A binder for this site on a bacterial 2Fe-2S iron-sulfur cluster binding domain-containing protein has a mixed surface to satisfy. Across its strands and loops, small hydrophobic side chains sit among acids, amides and exposed backbone. Covering the greasy parts also pulls water away from those polar groups, which then need new hydrogen-bond partners.

The target: MSQEPLPEVWYTATLAADGLQVDAPSNQSLLLSLEMGGANWMSSCRNGTCRTCIGKLEQGSVRYAVEWPGLSSEEMDEGYVLPCVAHPCSHIVISPG

The starting antibody Fv: VH: DVQLQESGPGLVKPSQSLSLTCTVTGYSITRGYARNWIRQFPGNKLEWMGYILTIGFTSYNPSLKSRISITRDTSKNQFFLQLNSVTTEDTATYYCAILGRYEHYWGQGTLVTVSA VL: DIVLTQSPTIMSVSPGEKVTLTCSASSSVSSSYFYWYQQKPGSSPKVWIYSTSNLASGVPARFSGSGSGTSYSLTISSMEAEDAASYFCLQSSGLRRTFGGGTKLELK

Predicted starting complex, target first:
């Protein structure tokens, strides 16, 4: 019937640009965590497409709730991430893309 | 009140290691923004050397390659610079700094002279 | 990675003149993480303008900042004697921070 939710784990997302730390629960999108924590991620969502919010993971990992997150396998290997559809799987360090 | 204070030897011989301590008061090293080391050469050029984040993640200037190490001691609210294999070209005023979003806190700087 | 180039290296300006200092980036930088510093001899650098255009506390209104992408500037509408100092740009949008080479602003 309903899919069993993943266990909630509280991670920290740290911005490489200044070291700001925000709470990043495993069951919440990384974008929402960044916004709620006061990160200056607004420029990545210029009036409304999550695809413009691209960032780069400098440390850590994510999983995607969507089948095709709009990144090539090469981009993912280089650490690019779409925070709007990504969920943290570890503590992370992230910079804008 | 946030204060940063650099300390360490002011004179270092070539090929030795330079070690400096930044002591922070009024700001917990386990909270907030990145802890940076920056140096200023005679001629006023500034060079960012590297930082350490509160989670222990470090980032270094590539020009310093494998010579640099930045560490922290959370129990003493301190962070440290080690620069190995120094030459006279490493003579500079060394600053520690916390570079936040809006507020940047710098120490007063300490001159380190590399001379035989 | 990103190189910040400031020109000119030295600028001599008479009192009352308009001053424009420039900083060019080798690739696009975030205006949110672009800064100007003022430094006088014997003192640590002081943040003067943060996020491209916001004056730090205590900075006179004659200062302004602008720019985006690869091109940034600091403007003084009317040069005062106390404005003679070295000015540095800084970017911090990624893993690494880079300073510009500085512009020494002198009173003629």

All structures and outcomes here come from prediction, with no measured affinities behind them. Numbering runs sequentially along each chain, and antibody residues are labelled VH or VL.

At the start, VH Tyr33 and VL Tyr33 both rest against target Asp18, which also forms a salt bridge with VH Arg101. VH Tyr51 and VL Arg97 hydrogen-bond to the backbone of the same target loop, while CDR-H2 reaches the neighboring strands. Each variant is compared with the baseline, the best design so far.

## Variant 1: CDR-H1, H2 and L3

VH Tyr33Val + VH Phe57Asn + VL Gly94Tyr ranks far lower. In the baseline, VH Tyr33 covers target Asp18 and Leu20, and VH Phe57 covers target Gln59 and Val93. Losing both rings plausibly costs packing, but the variant has no reliable pose to confirm it.

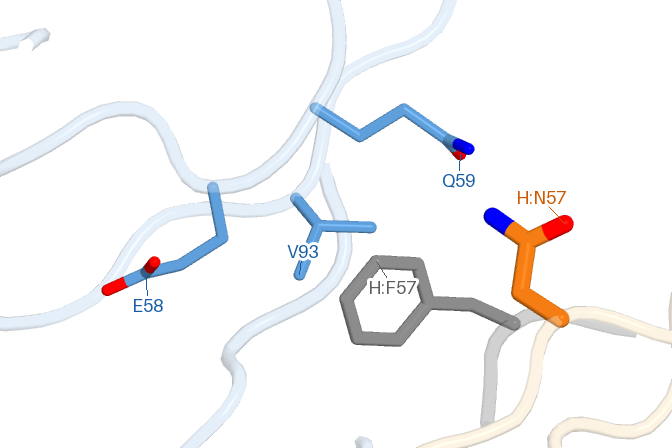
VH Phe57Asn is overlaid on the baseline pose, with the old side chain gray, the new one orange, and target Glu58, Gln59 and Val93 blue. Only one of the repeated predictions is pictured each time, with dashes for its possible hydrogen bonds; the discussion ignores those that don't recur across predictions.

## Variant 2: two branched side chains

With VH Leu53Thr + VL Gly94Ile, predicted affinity decreases sharply. VH Leu53 originally grazes target Thr14, Gly19 and Val93, and VL Gly94 skims target Ala16, Ala17 and Ser95. The new placement is uncertain, though isoleucine may crowd CDR-L3 or restrict a bend that glycine allows.

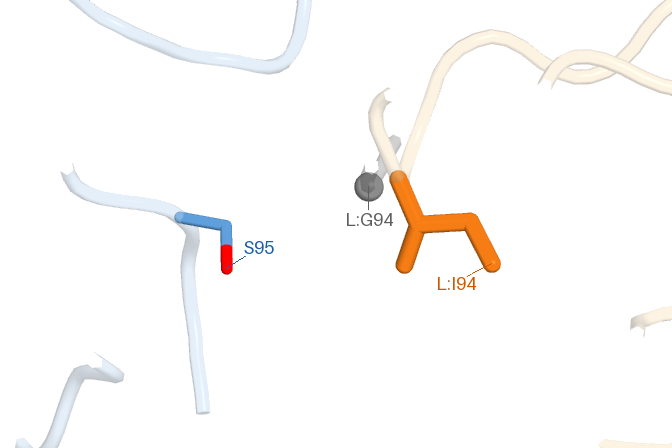
VL Gly94Ile is overlaid on the baseline pose beside target Ser95.

## Variant 3: glutamine and proline

The calculation strongly disfavors VH Gly32Gln + VL Ser93Pro. Both original residues make only glancing contact, VH Gly32 with target Gly19 and VL Ser93 with target Ala17, Ser95 and Pro96. No dependable pose emerges. Removing glycine and adding proline both limit backbone freedom, so altered loop shape is a possible cause.

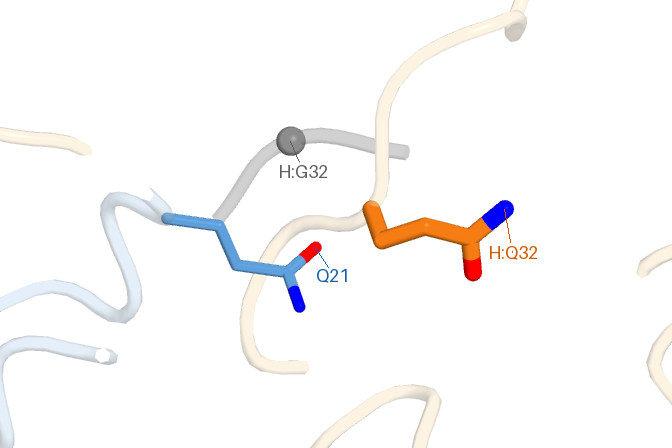
VH Gly32Gln appears on the baseline pose near target Gln21.

## Variant 4: CDR-H2, H3 and L3

For VH Thr54Ile + VH Arg101Lys + VL Gly94Gln, the modelled interaction gets much weaker. Isoleucine cannot reproduce the side-chain hydrogen bond from VH Thr54 to target Gln21. Lysine keeps the charge that faced target Asp18, and glutamine adds bulk to CDR-L3. The resulting pose is unreliable, and no single swap can be blamed.

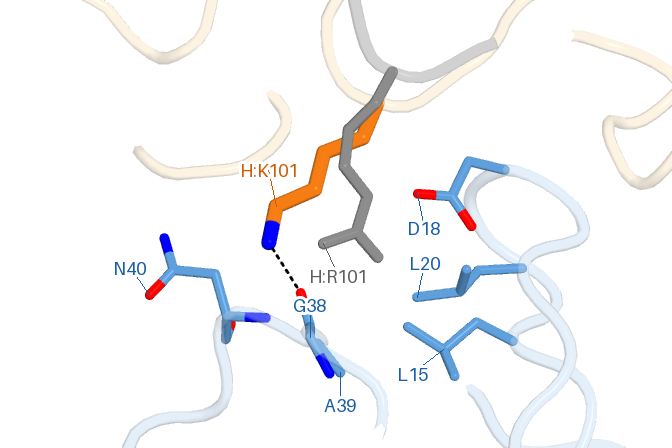
VH Arg101Lys is shown with target Asp18, Gly38 and Ala39.

## Variant 5: rearranging charge

VH Thr54Arg + VH Arg101Gln + VL Tyr33Asp ranks far below the baseline. Glutamine cannot form the salt bridge to target Asp18, and an acid replaces the VL ring lying against target Ala17 and Asp18. Charge repulsion is a reasonable guess, although the model cannot place this variant securely.

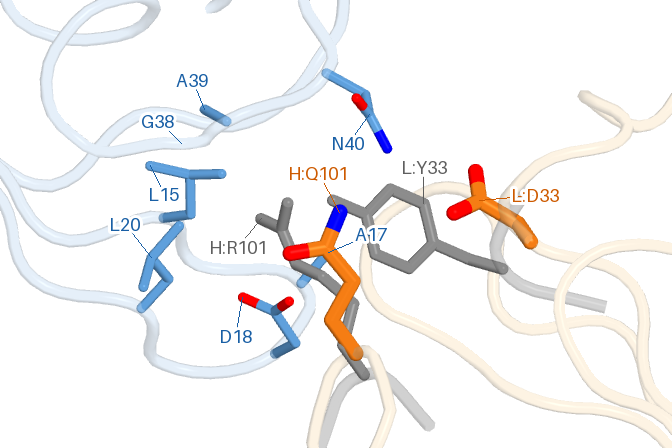
VH Arg101Gln and VL Tyr33Asp are shown around target Ala17, Asp18 and Ala39.

## Variant 6: two small trims

Predicted affinity increases with VH Ile55Val + VL Leu95Thr. The valine keeps light contact with target Thr14, Gln21 and Val93 but no longer reaches Gln59. The threonine sits against target Glu58, as leucine did. A more polar neighbor may suit that acid, but the contacts change too little to explain the gain. Both swaps enter the baseline.

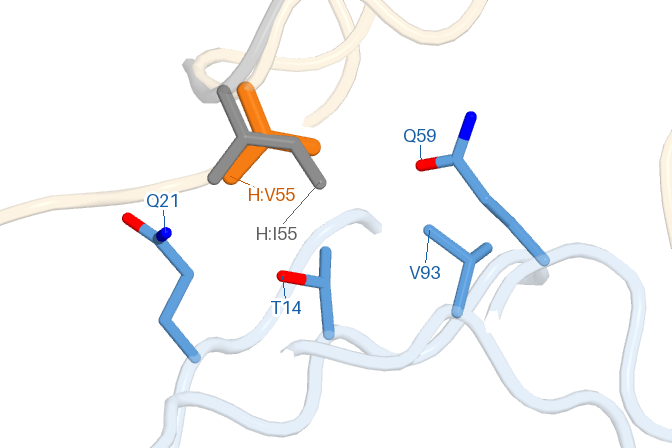
VH Ile55Val is shown among target Thr14, Gln21, Gln59 and Val93.

## Variant 7: two arginines and a serine

VH Arg101Lys + VL Ser92Val + VL Arg97Ile is heavily disfavored by the calculation. In the baseline, VH Arg101 pairs with target Asp18, and VL Arg97 hydrogen-bonds to the backbone of target Ala17. Isoleucine has no side-chain donor for that bond, which may matter, but the new contacts cannot be read with confidence.

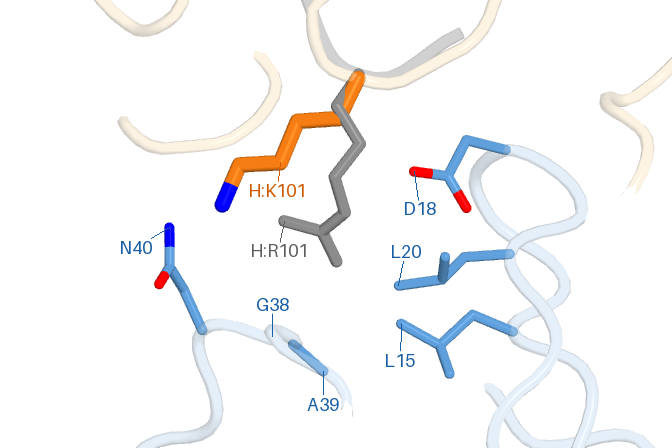
VH Arg101Lys appears beside target Asp18, Ala39 and Asn40.

## Variant 8: glycine, tyrosine and lysine

The modelled interaction gets weaker with VH Ala34Gly + VH Arg101Tyr + VL Arg97Lys. VH Gly34 and VL Lys97 preserve the hydrogen bonds to the target backbone at Asp18 and Ala17. VH Tyr101, however, only brushes target Asp18 and Asn40, giving up the salt bridge and a bond to the backbone of target Ala39. That is the most visible change, though it need not be the cause.

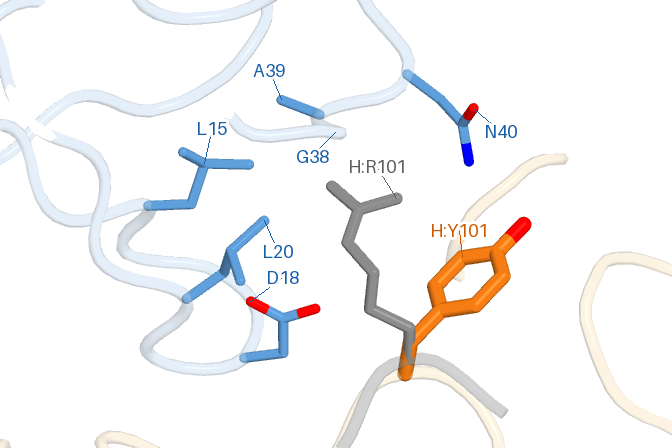
VH Arg101Tyr is drawn with target Asp18, Ala39 and Asn40.

## Variant 9: exchanging rings

VH Tyr33Phe + VH Tyr51Trp brings a large decrease in predicted affinity. VH Tyr33 is only lightly engaged in this baseline, whereas VH Tyr51 hydrogen-bonds to the backbone of target Ala16. Tryptophan is bulkier and holds its donor elsewhere, so it may spoil that bond. No trustworthy pose is available to check.

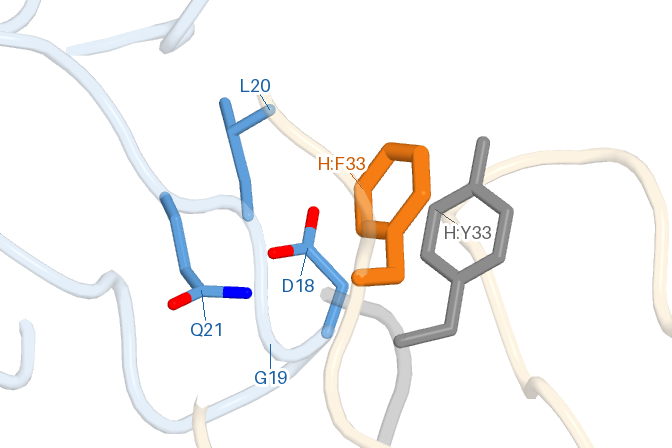
VH Tyr33Phe is shown with target Asp18, Gly19, Leu20 and Gln21.

## Variant 10: CDR-H2 and H3

VH Thr54Asn + VH Arg101Lys + VH Tyr102Ala ranks higher. VH Thr54 only grazes target Gln21 in this baseline, and asparagine forms a hydrogen bond there. Meanwhile, VH Lys101 gives up the salt bridge to target Asp18 and merely skims Gly38 and Asn40, and VH Ala102 has no lasting contact.

The amide's longer reach may account for the gain, though it is not tested alone. The salt bridge appears dispensable in this setting, and all three swaps carry forward.

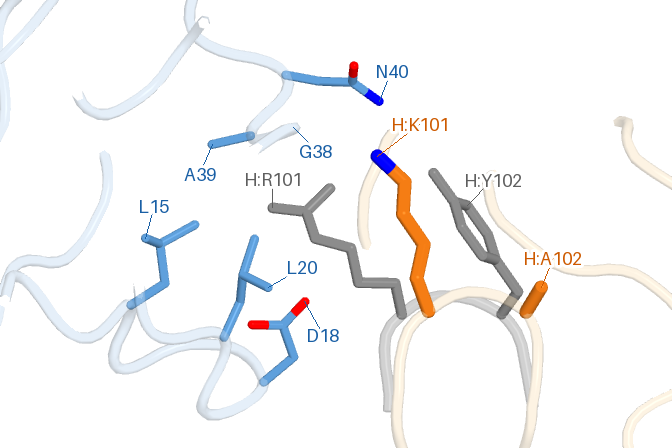
VH Arg101Lys and VH Tyr102Ala are shown near target Asp18, Gly38 and Asn40.

## Variant 11: CDR-H1, L1 and L3

With VH Ala34Thr + VL Ser32Ile + VL Arg97Asn, the modelled interaction gets far weaker. Beforehand, VH Ala34 and VL Arg97 bond to the target backbone at Asp18 and Ala17, and VL Ser32 lightly meets target Asn40. Asparagine may be too short to stand in for arginine, but the pose is too uncertain to tell.

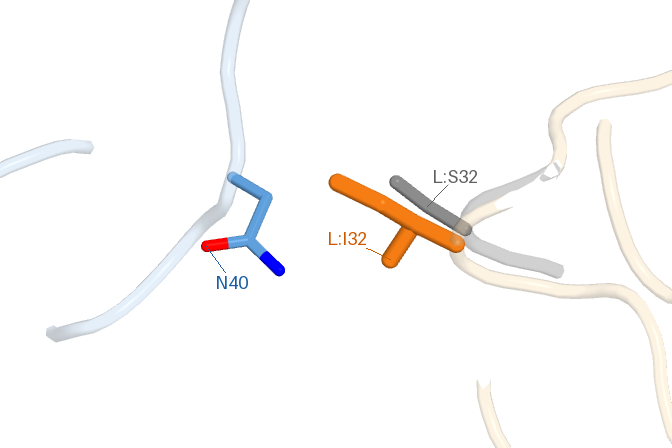
VL Ser32Ile is overlaid on the baseline pose next to target Asn40.

## Variant 12: histidine and valine

The calculation disfavors VH Leu99His + VL Ser92Val. Valine fits more closely against target Ala17 than serine did, while histidine, like leucine, hardly reaches target Asp18. That aspartate gains packing from VH Lys101 and a hydrogen bond from VL Tyr33, but loses its backbone bond to VH Ala34. VH Tyr33 also stops covering target Asp18 and Leu20. Here the exchange apparently does not pay.

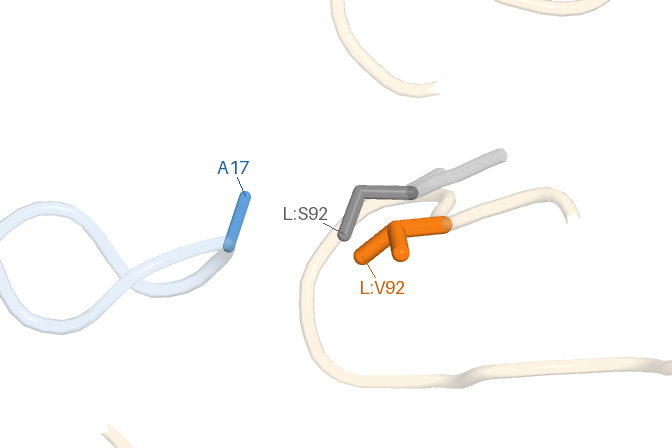
VL Ser92Val is shown beside target Ala17.

## Variant 13: CDR-L1 and L3

Predicted affinity decreases steeply for VL Tyr33Ser + VL Gly94Phe. Serine removes the ring over target Ala17 and Asp18, and phenylalanine replaces a glycine whose backbone now bonds to that of target Ala17. Either could unsettle the hold on this loop, and the model finds no convincing placement.

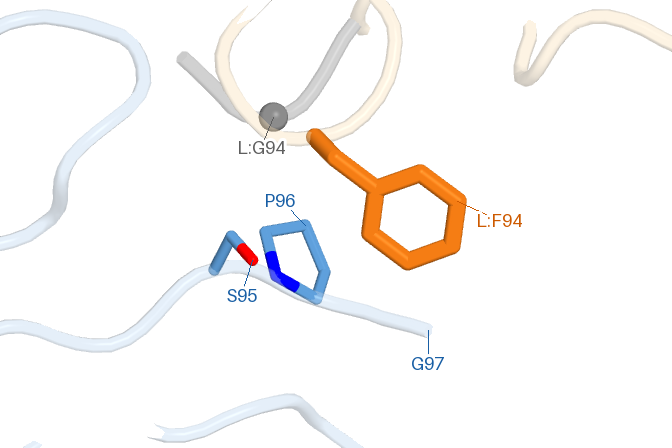
VL Gly94Phe appears with target Ser95, Pro96 and Gly97.

## Variant 14: CDR-H1 and H3

VH Gly32Ser + VH Tyr33Glu + VH Leu99Arg ranks lower. Serine gains packing against target Leu20 and Gln21, but glutamate loses the tyrosine's packing and puts a like charge near target Asp18. The new arginine makes no salt bridge. VL Arg97 gains a bond to the backbone of target Ala16, while VH Ala34 loses its bond to target Asp18. The charge mismatch may tip the balance.

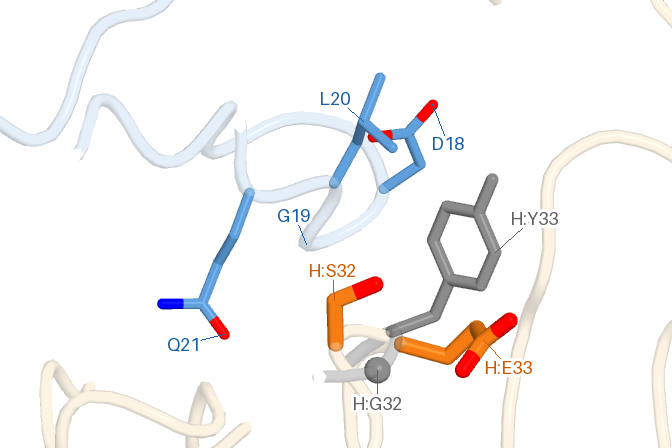
VH Gly32Ser and VH Tyr33Glu are drawn with target Asp18, Gly19, Leu20 and Gln21.

## Variant 15: tryptophan, histidine and valine

The modelled interaction gets stronger with VH Arg35Trp + VH Leu99His + VL Ser92Val. As in variant 12, VL Val92 settles against target Ala17, while VH Tyr33 loses its packing and VH Ala34 its backbone bond. This time, VH Leu53 also closes onto target Thr14, Ala16 and Gly19.

Only VH Arg35Trp separates the two variants, so it earns the credit in this combination. Neither arginine nor tryptophan makes steady target contact there, which suggests an indirect effect, perhaps on how the antibody loops sit. All three swaps join the baseline.

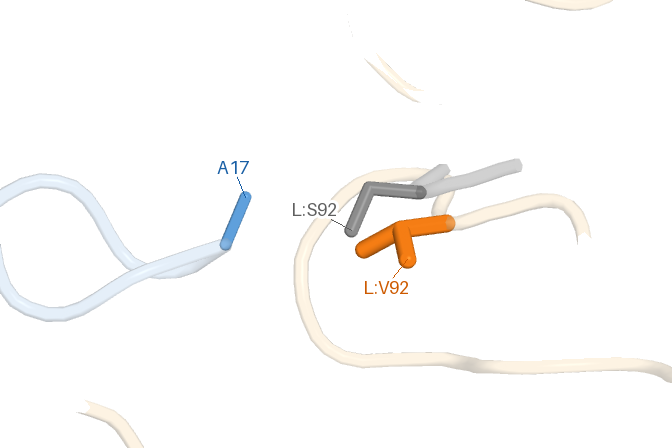
VL Ser92Val is drawn next to target Ala17.

## Variant 16: neighbors in CDR-H3

VH His99Tyr + VH Gly100His ranks much lower. Both positions stay in faint contact with target Asp18, and the new histidine also grazes target Leu20. Elsewhere, VH Leu53 loses its packing against target Thr14 and Gly19, and VL Tyr33 its hydrogen bond to target Asp18. The added bulk may nudge the target out of position.

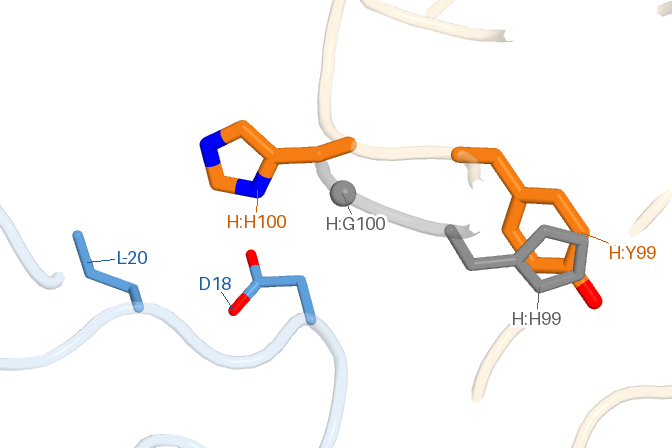
VH His99Tyr and VH Gly100His are shown with target Asp18 and Leu20.

## Variant 17: methionine and tryptophan

The calculation strongly disfavors VH Val55Met + VL Arg97Trp. Methionine lies against target Thr14 and Val93, where valine covered Thr14 and Gln21. Tryptophan loses the arginine's bond to the backbone of target Ala17.

VH Asn54 and VL Tyr33 gain packing against target Gln21 and Pro96, respectively. However, VL Tyr33 loses its bond to target Asp18, and VH Leu53 loosens from target Ala16 and Gly19. The new packing seems a poor substitute for a close fit to the loop.

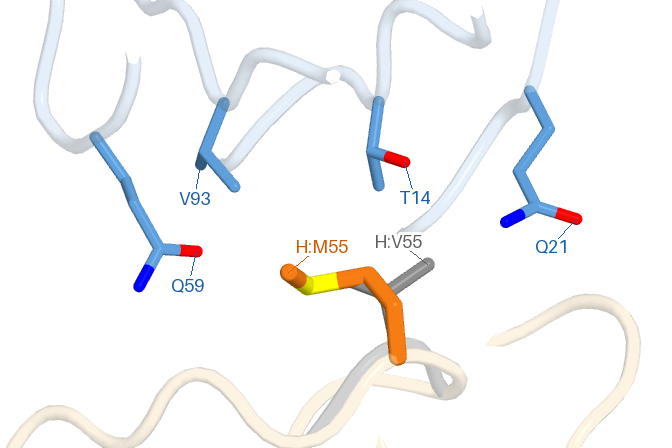
VH Val55Met is shown among target Thr14, Gln21, Gln59 and Val93.

## What this target wants

The best design is variant 15, which ranks far higher than the start and has a moderately confident predicted interface. It carries VH Arg35Trp + VH Thr54Asn + VH Ile55Val + VH Leu99His + VH Arg101Lys + VH Tyr102Ala + VL Ser92Val + VL Leu95Thr.

Its sequence: VH: DVQLQESGPGLVKPSQSLSLTCTVTGYSITRGYAWNWIRQFPGNKLEWMGYILNVGFTSYNPSLKSRISITRDTSKNQFFLQLNSVTTEDTATYYCAIHGKAEHYWGQGTLVTVSA VL: DIVLTQSPTIMSVSPGEKVTLTCSASSSVSSSYFYWYQQKPGSSPKVWIYSTSNLASGVPARFSGSGSGTSYSLTISSMEAEDAASYFCLQVSGTRRTFGGGTKLELK

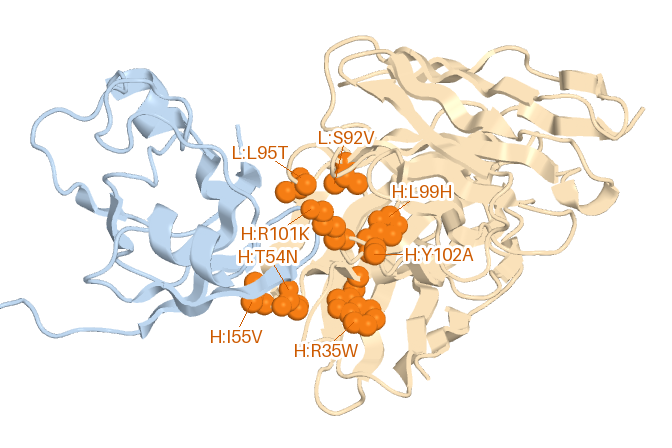
The final complex shows the target in pale blue and the binder in pale orange, with side chains that differ from the start as orange spheres.

The predictions favor well-placed hydrogen-bond donors around the target loop. VH Tyr51 and VL Arg97 meet the target backbone at Ala16 and Ala17, VL Tyr33 both covers and bonds to target Asp18, and compact VL Val92 sits against target Ala17.

Over the strands, they favor a largely hydrophobic CDR-H2. VH Leu53, Val55 and Phe57 cover the patch around target Thr14, Gln59 and Val93, while the polar VH Asn54 bonds to target Gly19 and Gln21. Small, polar VL Thr95 lies against target Glu58. VH Trp35 appears to help indirectly, and the best design does without a salt bridge to target Asp18.

The calculation disfavors variants that put bulk at VL Gly94 or VH Gly100, bring acids near target Asp18, or replace VH Tyr51, VL Tyr33 or VL Arg97. Those swaps all came with others, so each is a warning rather than an isolated cause.